Minibinder design against an ACT domain-containing protein from Nitrososphaerota

An arginine on an exposed strand marks this site on the target, an ACT domain-containing protein from Nitrososphaerota. The starting binder, 87 residues long, pairs its second strand with that strand, sets a glutamate against the arginine and lays a helix on either side. All structures and changes in binding here come from computation, not experiment.

Target: MKRKYLVLVEAYFQPNILEKLVGFLRRRNYEYRRLTFTKISDEHAVIIFEVSCNDYELEQLMKNYQGFPEVIKVEFCKTLEDVSALELSEEVVHLSKNIL

Starting binder: GKKKKIIVRIYKFPGGPTIYIFEFIDDDDDEDLDDDELLKILRNIAKNGDPNDDIEPKSDDEDDDEDLKKWVKLALKVIKRIKKKLQ

Modelled complex:
Amino acid sequence: MKRKYLVLVEAYFQPNILEKLVGFLRRRNYEYRRLTFTKISDEHAVIIFEVSCNDYELEQLMKNYQGFPEVIKVEFCKTLEDVSALELSEEVVHLSKNIL
Amino acid sequence: GKKKKIIVRIYKFPGGPTIYIFEFIDDDDDEDLDDDELLKILRNIAKNGDPNDDIEPKSDDEDDDEDLKKWVKLALKVIKRIKKKLQ
Repeated sequence: MKRKYLVLVEAYFQPNILEKLVGFLRRRNYEYRRLTFTKISDEHAVIIFEVSCNDYELEQLMKNYQGFPEVIKVEFCKTLEDVSALELSEEVVHLSKNIL
Repeated sequence: GKKKKIIVRIYKFPGGPTIYIFEFIDDDDDEDLDDDELLKILRNIAKNGDPNDDIEPKSDDEDDDEDLKKWVKLALKVIKRIKKKLQ
């Protein structure tokens, strides 16, 4: 039974971190759609993404991600939470990519 | 191989983080991007923070939406939690 899960990854920052995480999803044919990447400091990054999979596939994903040396912690949940009181007070630059 | 289109949205906060939101879209095109090209683009964004010349700016908002705002808020909440642990 497939469900939508949010997966939260805390990692040491390295330039190839997205390549590793997304590469795994692609090689194992996980169904994913939206991913958030934030570099917190020169040493730490946070990645959050939504995946559609069954519980076994989720367990395998988390197990494999925790095997990466850069990964500090992997968590999951089923729902987005609304964060009240946060303000978007800045220029927002939207870029799109059609890769052809 | 399966290929995807990528949309990258960049939210810059003054004095705060820069949050990148990637949307990976399965569409009907046969061959949009192979694995090596996708991974190279992701590596460049992680390393440099900016998409390269392979990326066209989207003229802006269409589906700008409550879901994107929720994703940004979630990222900020997670960042606060992690920074609190590091202190």

Mutations are always in the binder. Each candidate is built on and compared with the reference, the best design so far.

Candidate 1 has histidine in place of Lys5, arginine in place of Ile7 and isoleucine in place of Val78. It ranks lower. Position 7 loses its packing against target Ser96, and the larger Ile78 keeps target Leu8 and Ile48 but loses Val46 as the binder shifts. Either loss could contribute.

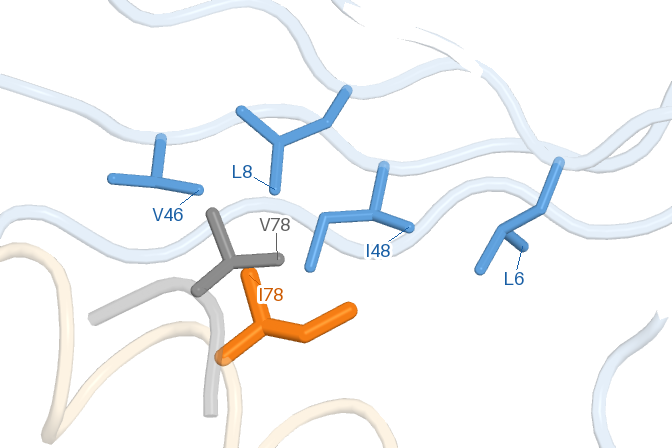
Isoleucine (orange) in place of Val78 (gray), with target Leu6, Leu8, Val46 and Ile48 (blue). Dashes in these pictures mark polar contacts in a single prediction; some don't hold up in repeat predictions, and the text doesn't count them.

Candidate 2, with glutamate in place of Ile19 and arginine in place of both Leu76 and Lys83, ranks far lower. No reliable complex emerges. Ile19 lay near target Thr36 and Thr38, Leu76 against target Leu86, and Lys83 against target Ile40. Charging the two hydrophobic positions may be the cause.

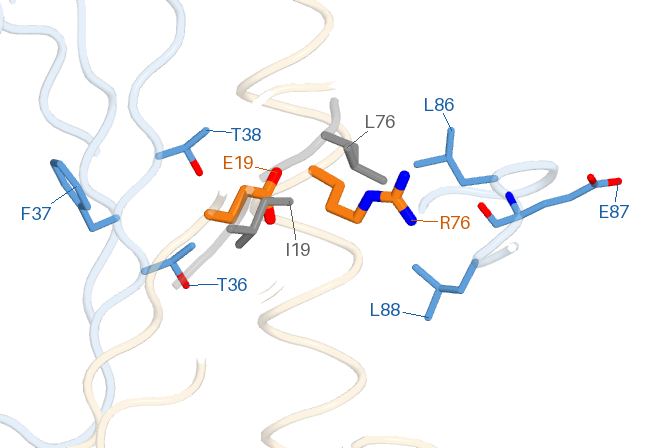
Glutamate in place of Ile19 and arginine in place of Leu76, overlaid on the reference pose near target Thr36, Thr38 and Leu86.

Candidate 3 carries methionine in place of Ile6, tryptophan in place of Pro51 and phenylalanine in place of Lys69. Its rank is essentially unchanged. Positions 6 and 51 give up their contacts with target Ile99 and Leu95, which therefore seem dispensable, and position 69 has no lasting contact either way.

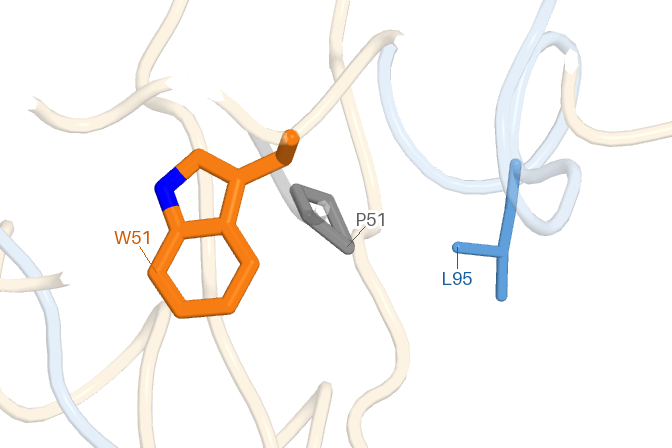
Tryptophan in place of Pro51, with target Leu95.

Candidate 4 puts asparagine in place of both Phe13 and Ala46, and glutamine in place of Asp35. It ranks far lower, and its placement on the target is uncertain. In the reference, Phe13 touches target Leu88, Asp35 pairs with target Arg26, and Ala46 fits against target Leu18 and Phe37. That nonpolar spot may suit a larger, polar amide poorly.

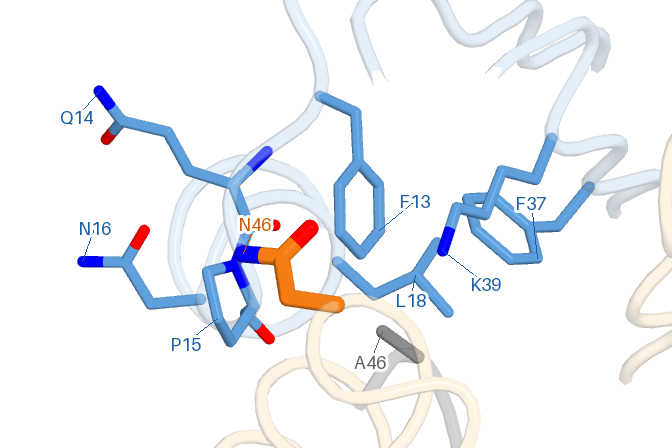
Asparagine in place of Ala46, overlaid on the reference pose near target Pro15, Leu18 and Phe37.

Candidate 5 combines alanine in place of Glu23, asparagine in place of Phe24 and proline in place of Lys70. The result ranks far lower, with no dependable docking. The mutations remove the acid that pairs with target Arg34 and the ring resting on target Tyr32 and Arg33, while proline could disrupt the third helix. Their effects cannot be separated.

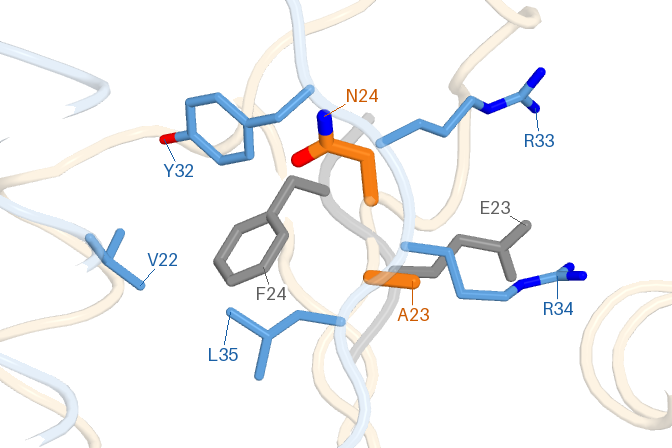
Alanine in place of Glu23 and asparagine in place of Phe24, overlaid on the reference pose near target Tyr32, Arg33 and Arg34.

Candidate 6 has leucine in place of Ile19, valine in place of Ile82 and arginine in place of Lys85. It ranks higher and becomes the reference. Leu19 packs against target Thr36 and Thr38, which isoleucine only grazed. Val82 adds target Val46 to its contacts, and Arg85 preserves the salt bridge to target Glu10. In the shifted pose, binder Trp71 also hydrogen-bonds to target Thr36. A closer fit on the sheet plausibly explains the gain.

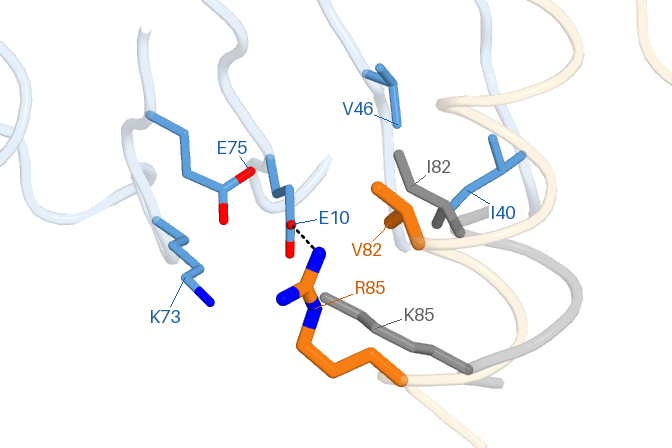
Valine in place of Ile82 and arginine in place of Lys85, with target Glu10, Ile40, Val46 and Lys73.

Candidate 7, with methionine in place of Phe24, glutamine in place of Asp35 and asparagine in place of Trp71, ranks lower. Met24 keeps its backbone bond to target Arg33, and Gln35 trades a salt bridge with target Arg26 for a hydrogen bond. The likeliest cost is at 71. Tryptophan covered a broad patch including target Leu6, Arg34, Ile48 and Phe49, which the small asparagine hardly reaches.

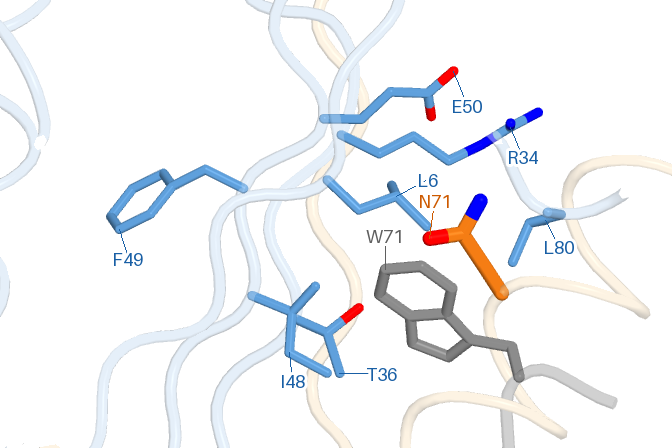
Asparagine in place of Trp71, with target Leu6, Arg34, Thr36, Ile48 and Phe49.

Candidate 8 places valine in place of Lys4 and threonine in place of Ile21. It ranks far higher and is the new reference. Val4 packs against target Arg26 and removes a positive charge from that area. Thr21, still a branched residue suited to a strand, stays against target Arg34 and now hydrogen-bonds to target Thr36. As the pose shifts, binder Asp26 pairs with target Arg26, and binder Lys12 forms a backbone bond with target Val93. Either mutation, or both, may be responsible.

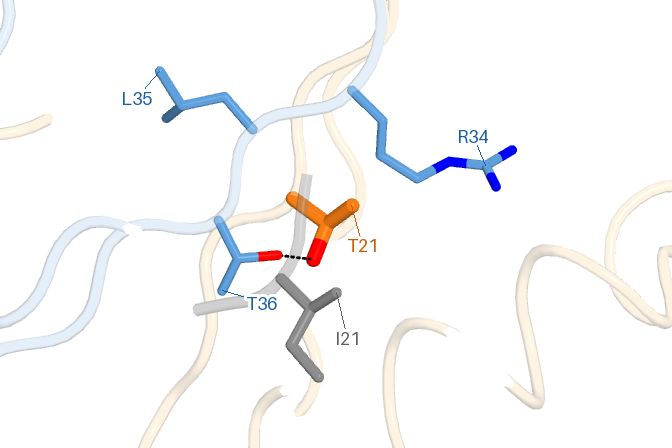
Threonine in place of Ile21, with target Arg34, Leu35 and Thr36.

Candidate 9 brings arginine in place of Lys2, aspartate in place of Gly15 and glutamate in place of Lys47. It ranks about level with the reference. Position 2 loses a hydrogen bond to target Asn29 but also its close, repulsive approach to target Arg26. Asp15 finds no steady partner, and position 47 touches target Pro15 with either charge.

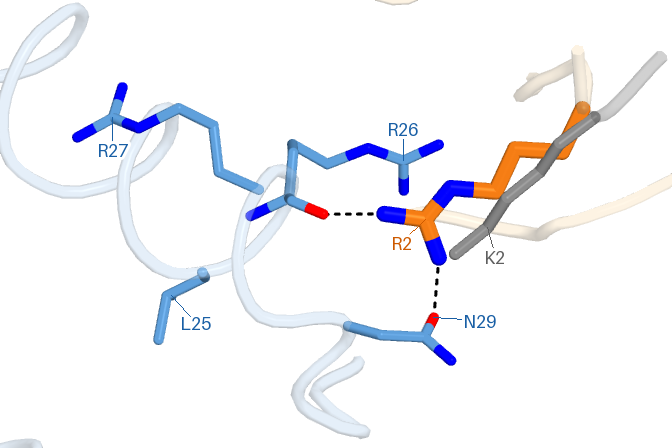
Arginine in place of Lys2, with the reference binder overlaid on the new pose, near target Arg26 and Asn29.

Candidate 10 has threonine in place of Ile7, glutamate in place of Lys47 and isoleucine in place of Leu68. The ranking holds steady. Position 7 still only brushes target Lys97 and Asn98, while 47 and 68 stay against target Pro15 and Arg34. Salt bridges from binder Asp65 and Arg81 disappear without apparent net cost.

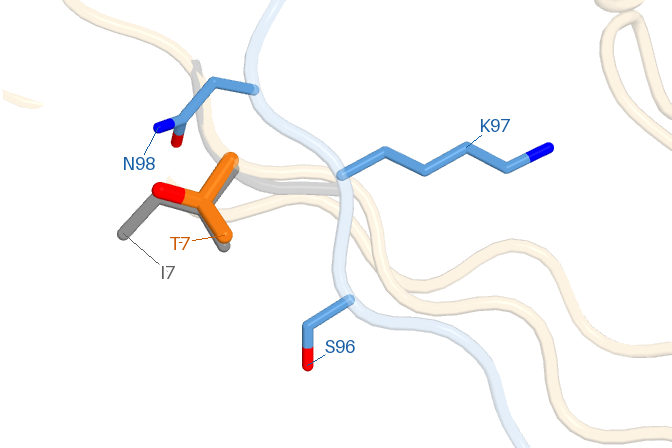
Threonine in place of Ile7, with target Ser96, Lys97 and Asn98.

Candidate 11, carrying isoleucine in place of Val8 and alanine in place of Leu39, ranks lower. Position 8 had little contact to lose. Leu39, however, lay across Glu19, Val22 and Gly23 of the target helix, and alanine seems too short to cover them. The binder shifts and loses its backbone bond to target Val93.

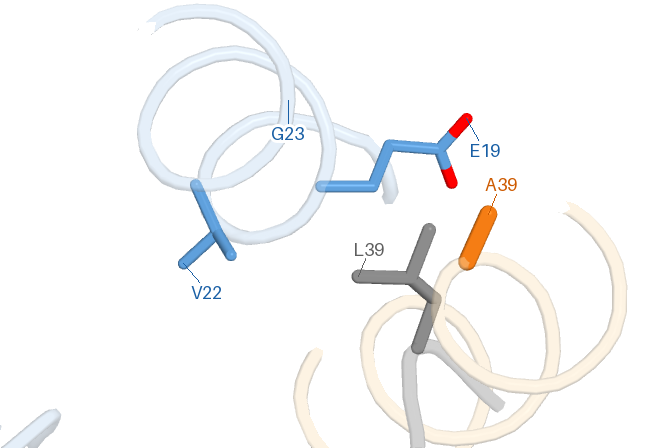
Alanine in place of Leu39, with target Glu19, Val22 and Gly23.

Candidate 12 uses lysine in place of Asn52 and methionine in place of Ala75. It ranks neither higher nor lower. Position 52 stays out of steady contact. Met75 keeps target Thr36 and reaches Ile48, but lost contacts elsewhere, including the backbone bond to target Val93, may offset this.

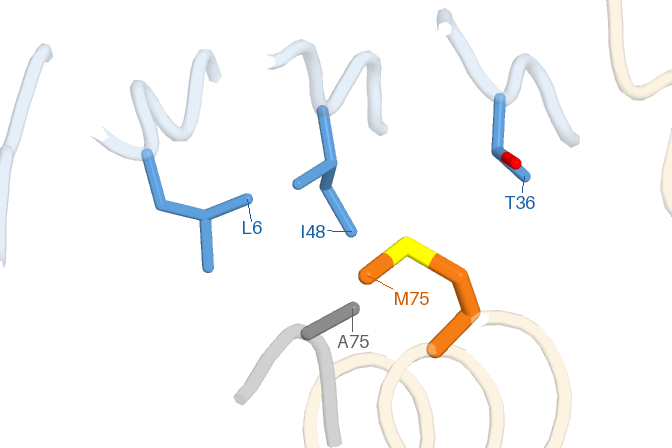
Methionine in place of Ala75, with target Leu6, Thr36 and Ile48.

Candidate 13 has phenylalanine in place of Lys5 and isoleucine in place of Asp32. It ranks far lower and yields no trustworthy pose. The original residues only skimmed target Ile99 and Leu100, so the contacts do not explain the drop.

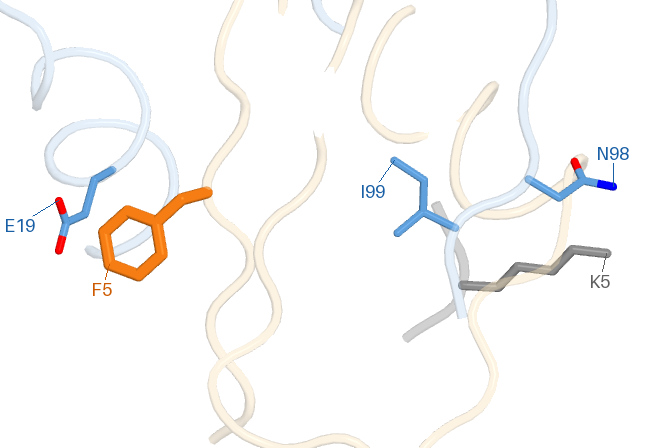
Phenylalanine in place of Lys5, overlaid on the reference pose near target Glu19, Asn98 and Ile99.

Candidate 14, with phenylalanine in place of Leu42 and asparagine in place of Asp67, ranks far lower. Position 67 remains at the fringe of target Arg34. Phe42 touches target Leu18 as well as Val22, but the binder moves, and its Phe24, Asp26 and Lys12 lose target Val22, Arg26 and Val93, respectively. The ring may be too bulky here.

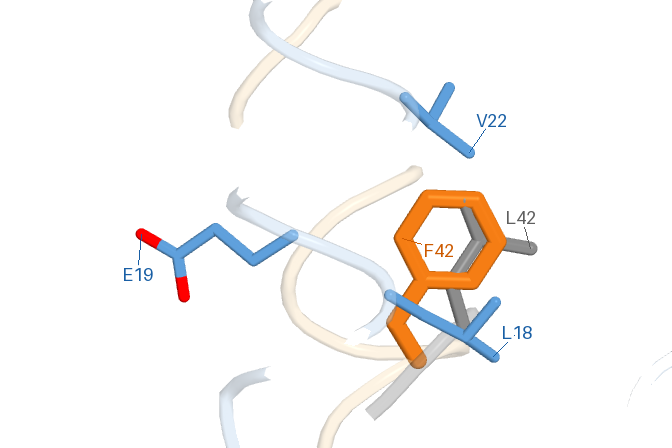
Phenylalanine in place of Leu42, with target Leu18, Glu19 and Val22.

Candidate 15 introduces arginine in place of Pro14, alanine in place of Asp26 and serine in place of Ile41. Far lower is where it ranks. Arg14 gains a salt bridge to target Glu91, but Ala26 forfeits the one to target Arg26. Ile41 had no steady target contact, so serine might instead weaken the binder's own packing.

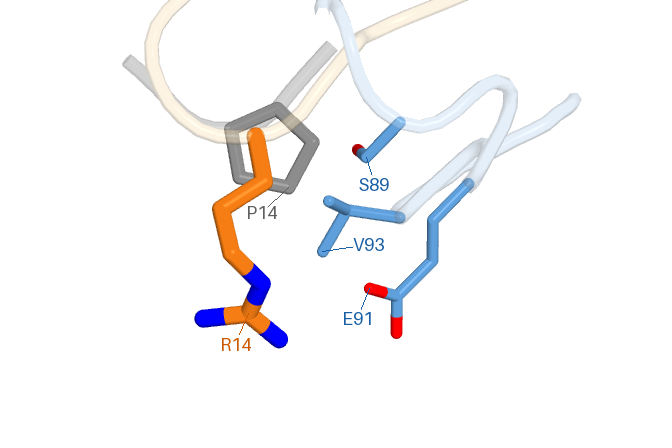
Arginine in place of Pro14, with target Ser89, Glu91 and Val93.

Candidate 16 has aspartate in place of Trp71 and methionine in place of Lys83, and ranks lower. Met83 packs against target Ile40 as lysine did. Asp71 forms a salt bridge with target Arg34 but abandons the tryptophan's broad patch, and binder Thr21 loses its bond to target Thr36. As with asparagine, a small polar residue appears a poor substitute for the indole.

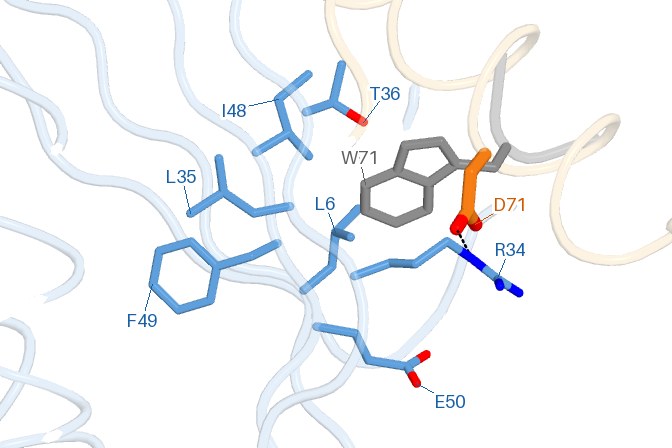
Aspartate in place of Trp71, with target Leu6, Arg34, Thr36, Ile48 and Phe49.

The best design is candidate 8, which ranks far higher than the start and has a confidently predicted interface. It carries Val4, Leu19, Thr21, Val82 and Arg85.

Final binder: GKKVKIIVRIYKFPGGPTLYTFEFIDDDDDEDLDDDELLKILRNIAKNGDPNDDIEPKSDDEDDDEDLKKWVKLALKVIKRVKKRLQ

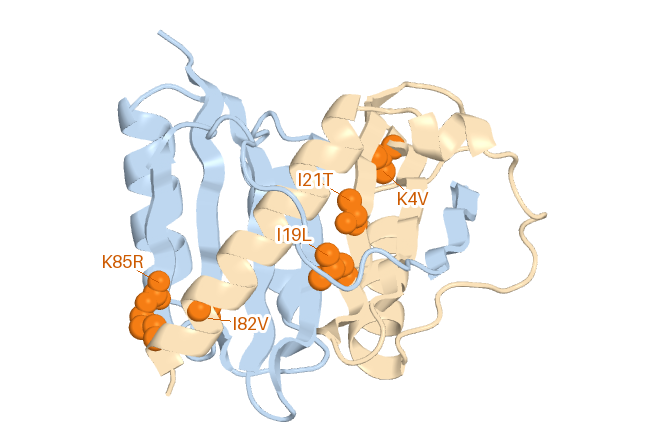
The final complex, with the target pale blue, the binder pale orange and the mutated side chains as orange spheres.

The predictions favor a binder whose Tyr20, Phe22 and Phe24 pair by their backbones with target Phe37, Leu35 and Arg33, with their rings packed against the target. Along that strand, they favor leucine at 19, threonine at 21 to bond with target Thr36, and an acid at 23 for target Arg33 and Arg34. The target's sheet appears to want tryptophan at binder position 71, compact valines at 78 and 82, and a basic residue at 85 for its Glu10. Its helix is best matched by binder leucines at 39 and 42, alanine at 46, and valine at 4 with acids at 26 and 35 around target Arg26.

The predictions argue against small polar residues at binder position 71, truncation at 39, extra bulk at 42, and charge at 19 or 76. A new salt bridge does not necessarily repay contacts lost elsewhere. Every candidate changes several residues together, so these preferences for single positions remain inferences.